User: The target is an ASCH domain-containing protein from Rhodobacterales, and the binder is a nanobody. What chemical problem does this site pose?

Target: MAELKDVQARYPGAETFSFGDTPALIADLTALVRSGAKRATCTARVEVEAGQEQMPVIGRRDIALDADGRPALVIETKELVETTWADMPAHMALAEGEDDTLESWKAGHRRYYERKGIFSEDMVLIWERFEVVEEF

Starting nanobody: EVQLVESGGGLVQAGGSLGLSCSASGLTGGRYSSGWYRQAPGKQREFVARILWNGITDYADTVKGRFTISRDNAKNTVYLQMNSLKPEDTAVYYCSSRRRYGPEYWGQGTLVTVSS

Co-folded model of the target and the binder:
């Protein structure tokens, strides 16, 4: 069983984060990453500016926490693309592994950001592609 | 209103098999993730298995290779096939279902007792 401080010692400079914002969503999205289906994610620029999320950095290895706050995965950011919810390219949306159409991606992410109170059609999203470095 | 009802619990000898069902009503439309959890007396509820909206499955290490989760979308029913049962599998088993980005619903549970 991996302890966070031991993982942080192996990956100096790593930030911690979770895929999603509620325990149920974190569990589901983490399972998608473990399965290989999910290799991209988005971060809203307004959340980075508010200090609620970290800006991803190409080449940095970061620690994804599971629903219980324990290390689940270490990922390495490989690619960053800035876009908006309205202009999200289909291939980037599908790389997130959560949806089989762009329309489904847009509907789901609109619900997510509306629930958080930050949705707008032109909201800026930082899309990242990543690889899995270690699983726990 | 959403209702989940587990069935199939009972008494079984160690080494035996048992199939659980979770019937859902009120989960019309959309894509849902479903799962099984269990709680033994005096213990915290623990994850057993889940099946995501796209069919991907995930299992707790303690049940991997012995338990199988499946879903029949036409019947709105989720199943847990439990093989090679051990006394340590004795618990109340709960099903859950949730729409992605939506609330989580729980059944009332079904008791599984594995005798040695």

Model: It mixes greasy and charged surfaces. The target's helices place L25, L32 and Y112 among acidic D28 and basic R111, beside an acidic loop of E98, D99 and D100. Every structure here is modelled, so each effect on binding is a prediction. Numbering is sequential along each chain, without an antibody scheme.

User: Binder D58, in CDR2, rests against target A31. Is complex formation favoured or disfavoured by D58I?

Model: Disfavoured, by prediction, so the starting design stays. No reliable pose emerges, and the contacts don't explain why.

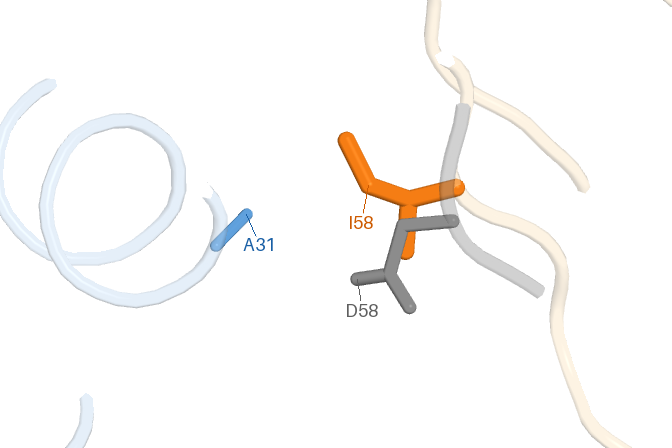
D58I near target A31, with the old side chain gray, the new one orange and target residues blue. The close-ups each come from a single predicted structure, whose polar contacts are dashed; a bond that most other predictions lack is treated as absent in the text.

User: In CDR3, binder R98 touches target A24 and forms a salt bridge with D28. Does R98E disrupt association?

Model: Yes, predicted association weakens, and the edit is dropped. The binder's placement becomes uncertain, plausibly because glutamate faces the like charge of target D28.

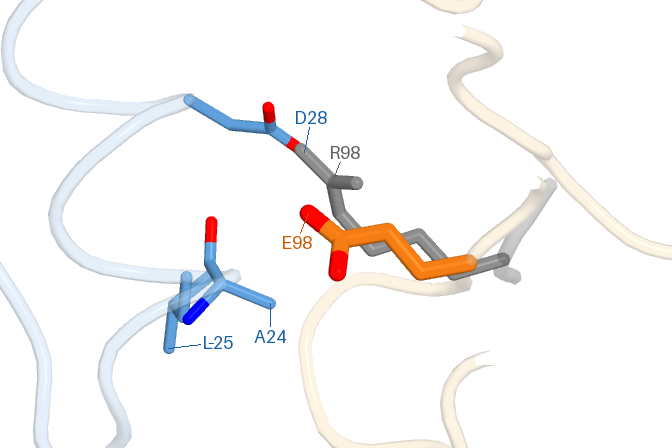
R98E laid onto the earlier design's pose, with target A24, L25 and D28.

User: Now that arginine changes by R98M, alongside I56V in CDR2, where isoleucine touches target S35. Is this variant a gain, a loss or neutral?

Model: A predicted gain, making it the best design so far. V56 still touches target S35, and M98 lies against A24, L25 and D28. Binder R100 adds a backbone hydrogen bond to target R111, and binder Y101 bonds to H109. Methionine may suit this partly nonpolar patch, though neither edit can be credited alone.

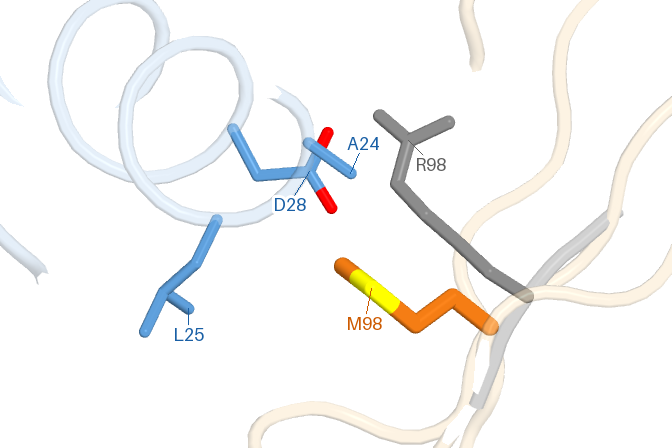
R98M with target A24, L25 and D28.

User: Binder W53, in CDR2, contacts target L32 and E98, bonding to the latter's backbone. Binder Y101, in CDR3, contacts target L25, G108, H109 and Y112, with hydrogen bonds to E98 and H109. Say we engineer W53F and Y101F. Gain, loss or no real change?

Model: A large predicted loss, without a dependable pose, so neither is kept. Phenylalanine lacks both the indole NH and the hydroxyl, and either omission could matter.

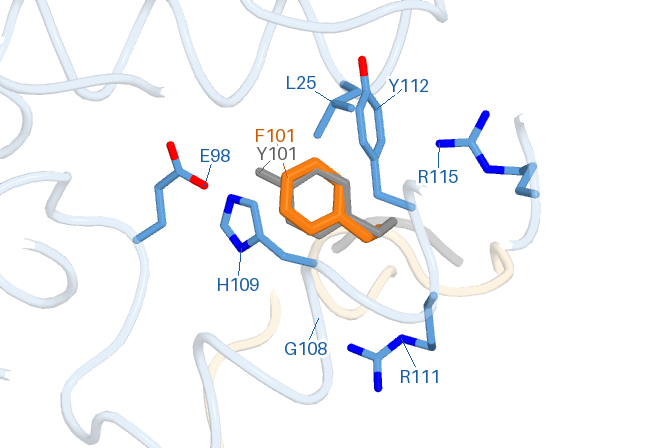
Y101F with target L25, E98, G108, H109, R111, Y112 and R115.

User: In CDR2, binder R50 touches target A27 and pairs with D28, while binder D58 still meets A31. Does binding get worse or better with R50D and D58N?

Model: Much worse, most likely, and both are dropped. The model cannot place the binder with confidence. Turning a salt bridge into repulsion is a plausible cause, but D58N may contribute.

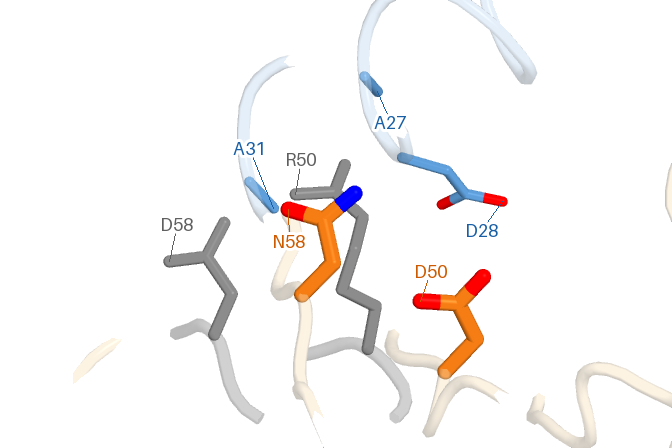
R50D and D58N with target A27, D28 and A31.

User: Binder N54, in CDR2, grazes target L32, A37 and G97, and binder E104, in CDR3, brushes A24. Is complex formation favoured or disfavoured by N54G with E104W?

Model: Strongly disfavoured in the prediction, with no settled pose, so both go. Such light contacts explain little; glycine might loosen its loop, or tryptophan might crowd the interface.

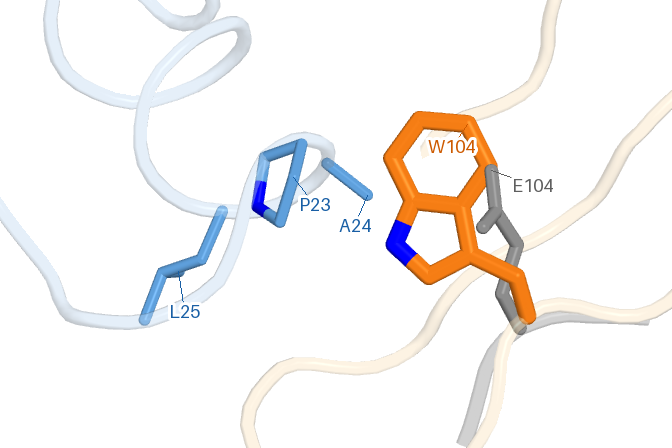
E104W laid onto the earlier design's pose, with target P23, A24 and L25.

User: Binder R100, in CDR3, forms a salt bridge with target D99, bonds to the backbone of E98 and has that backbone hydrogen bond to R111. Does R100L disrupt association?

Model: No, predicted association is greatly promoted, giving a new best design so far. L100 lies against target E98 and keeps the backbone bond to R111. Leucine may cover the glutamate's carbon chain more profitably than arginine pairs with the loop, since exposed salt bridges compete with water.

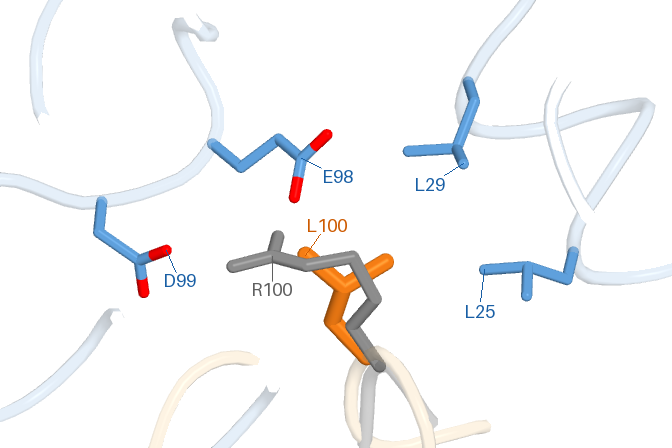
R100L with target L25, L29, E98 and D99.

User: Binder S33, in CDR1, hydrogen-bonds to target D28. Would you label S33T a gain, a loss or neutral?

Model: A large predicted loss, so serine stays. T33 keeps the bond and presses on target D28, while binder M98 and L100 gain contact with target L25 and L29, respectively. However, binder R50 loses its salt bridge, L52 leaves target L32, and W53 leaves target E98. The extra methyl seems to dislodge CDR2.

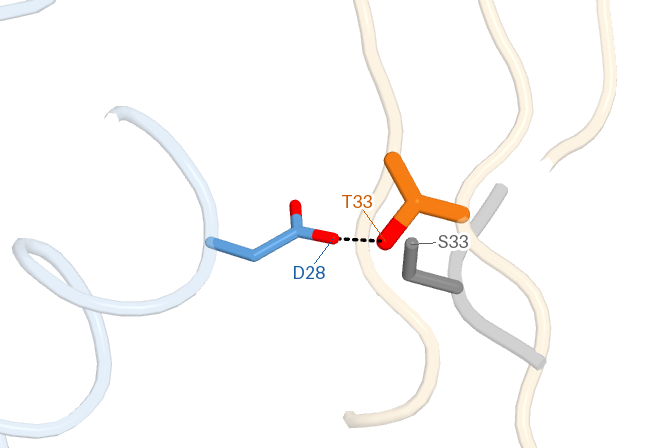
S33T with target D28.

User: Binder L52, in CDR2, sits against target D28 and L32. Binder Y101 now also packs against target L29 and E98. Say we introduce L52A and Y101D. Gain, loss or no real change?

Model: A heavy computed loss, with no trustworthy pose, and neither carries forward. Both edits remove nonpolar bulk, and aspartate could repel target E98, but their shares can't be separated.

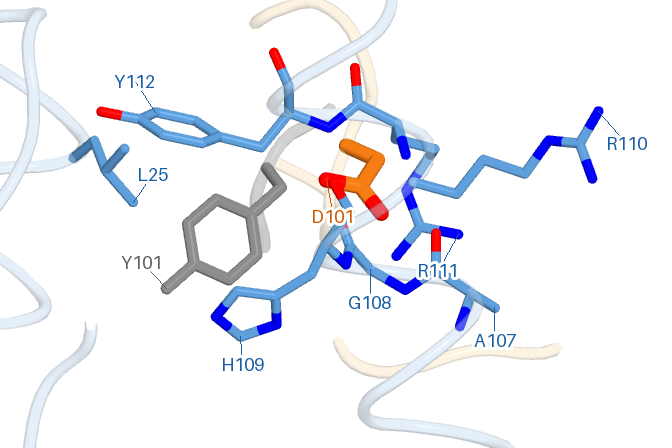
Y101D laid onto the earlier design's pose, with target L25, A107, G108, H109, R110, R111 and Y112.

User: This step pairs Y101D with N54D, where the binder's asparagine skims target L32 and A37. Does binding get worse or better?

Model: Far worse, the model suggests, so both are discarded. The pose is again uncertain. The recurring Y101D is suspect, though it is never seen alone.

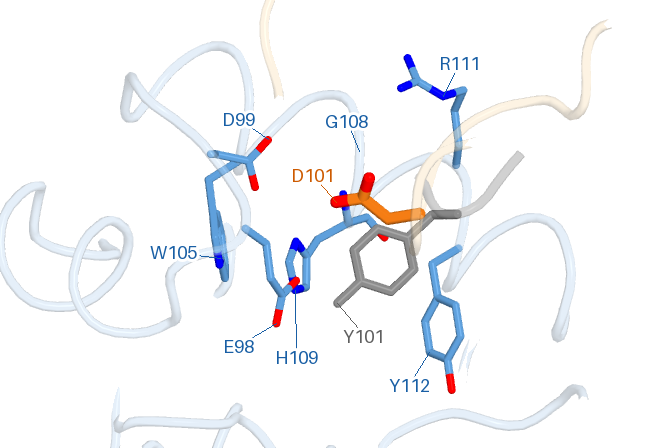
Y101D with target E98, D99, W105, G108, H109, R111 and Y112.

User: Binder Y101 still spans target L25, L29, E98, G108, H109 and Y112. Is complex formation favoured or disfavoured by Y101T alone?

Model: Strongly disfavoured, by prediction, and tyrosine stays. No convincing pose remains. This step isolates the position: threonine has a hydroxyl, but probably lacks the size to fill the space and reach the same partners.

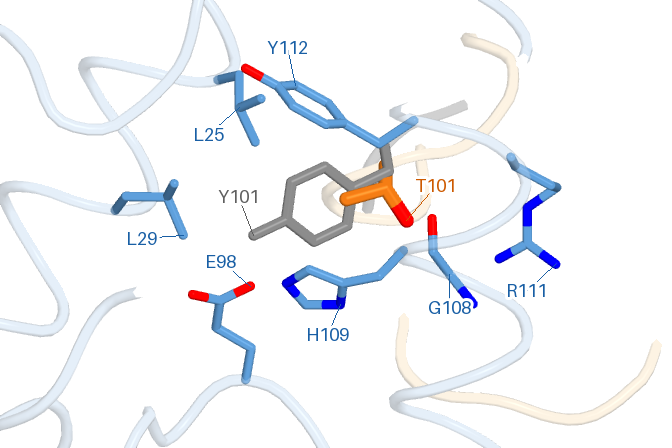
Y101T with target L25, L29, E98, G108, H109, R111 and Y112.

User: Binder Y32, in CDR1, has no lasting contact with the target. Does Y32W disrupt association?

Model: No, modelled association is promoted, and this becomes the best design so far. W32 makes no lasting contact either, but binder M98 picks up target L25. The larger ring may support the binder's loops indirectly.

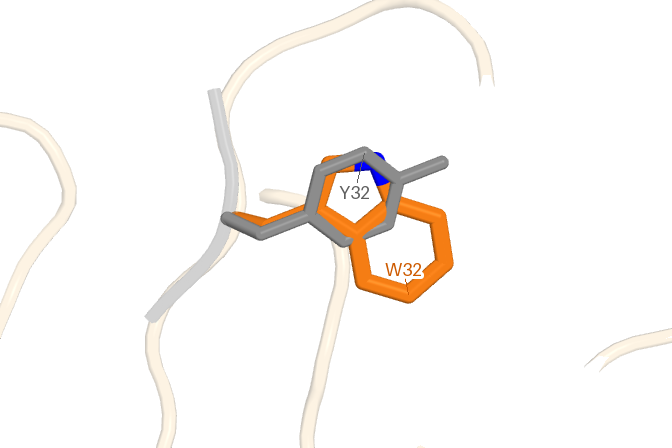
Y32W, with no target residue close enough to be drawn.

User: Binder E104 now rests on target A24. Is E104D a gain, a loss or neutral?

Model: A predicted loss, so glutamate stays. D104 only brushes target A24. The charge is unchanged, so the shorter reach is the likely cause.

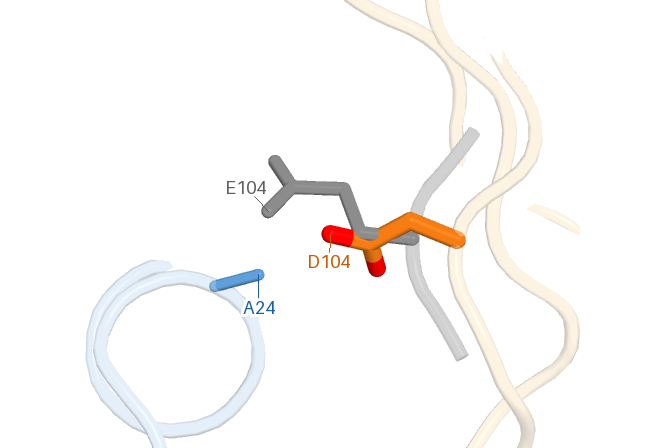
E104D with target A24.

User: Binder D58 now only grazes target A31. Say we put D58I into this design. Gain, loss or no real change?

Model: A predicted gain, and the new best design so far. I58 lies against target A27 and A31, and binder R50 reaches A24, although binder R31 stops packing against target D100 and V56 leaves S35. Isoleucine plausibly suits the two alanines. Since the same edit hurt the starting design, its value apparently depends on the intervening edits.

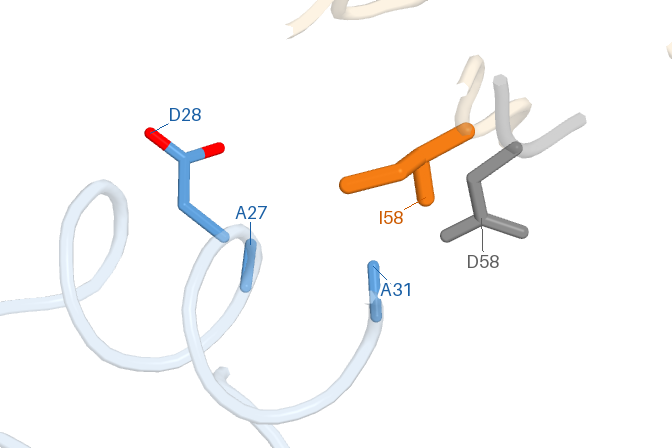
D58I with target A27, D28 and A31.

User: Binder G30, in CDR1, makes no persistent target contact. Does binding get worse or better with G30S?

Model: Most likely neither, so glycine is retained. S30 also stays off the target, which may explain the indifference.

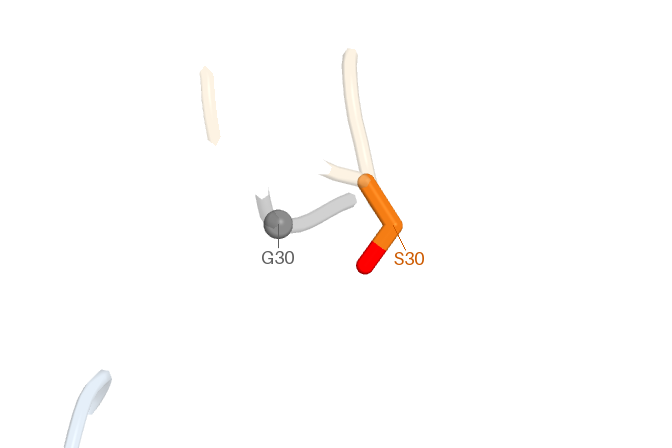
G30S, with no target residue close enough to be drawn.

User: Which design is best overall?

Model: The one carrying Y32W, I56V, D58I, R98M and R100L. Its predicted binding is far better than the start's, and its interface is modelled with confidence.

Final nanobody: EVQLVESGGGLVQAGGSLGLSCSASGLTGGRWSSGWYRQAPGKQREFVARILWNGVTIYADTVKGRFTISRDNAKNTVYLQMNSLKPEDTAVYYCSSMRLYGPEYWGQGTLVTVSS

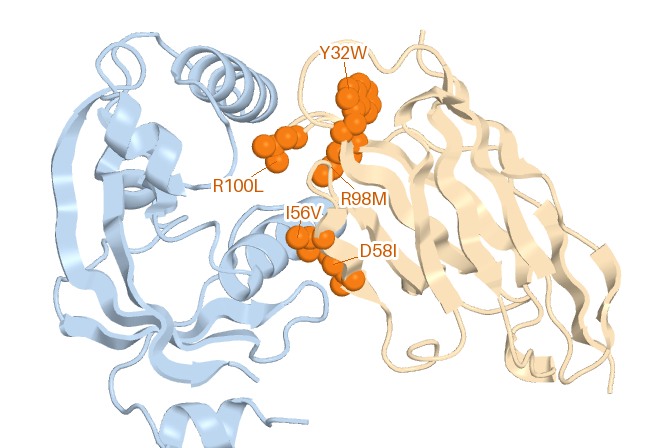
The whole final complex, with the target pale blue, the binder pale orange and side chains that differ from the start as orange spheres.

User: What does this target want from a binder?

Model: The predictions favour tyrosine at binder position 101, packed among target L25, L29, G108, H109 and Y112 and hydrogen-bonded to E98. Target D28 is well served by the binder's small S33 and positive R50, and the acidic loop by binder R31.

Around these, nonpolar side chains are favoured: binder L100 on target E98, L52 and W53 on L32, M98 on A24 and L25, and, once the other edits are present, I58 on A27 and A31. The evidence for L52, W53, R50 and M98 rests on contacts and paired edits. Binder W32 seems to help without steadily touching the target, and E104 needs its length to reach target A24.

The predictions argue against acids facing target D28, branching at binder position 33 and shrinking Y101. They also caution against preserving every salt bridge, since the largest computed gain comes from trading one for leucine.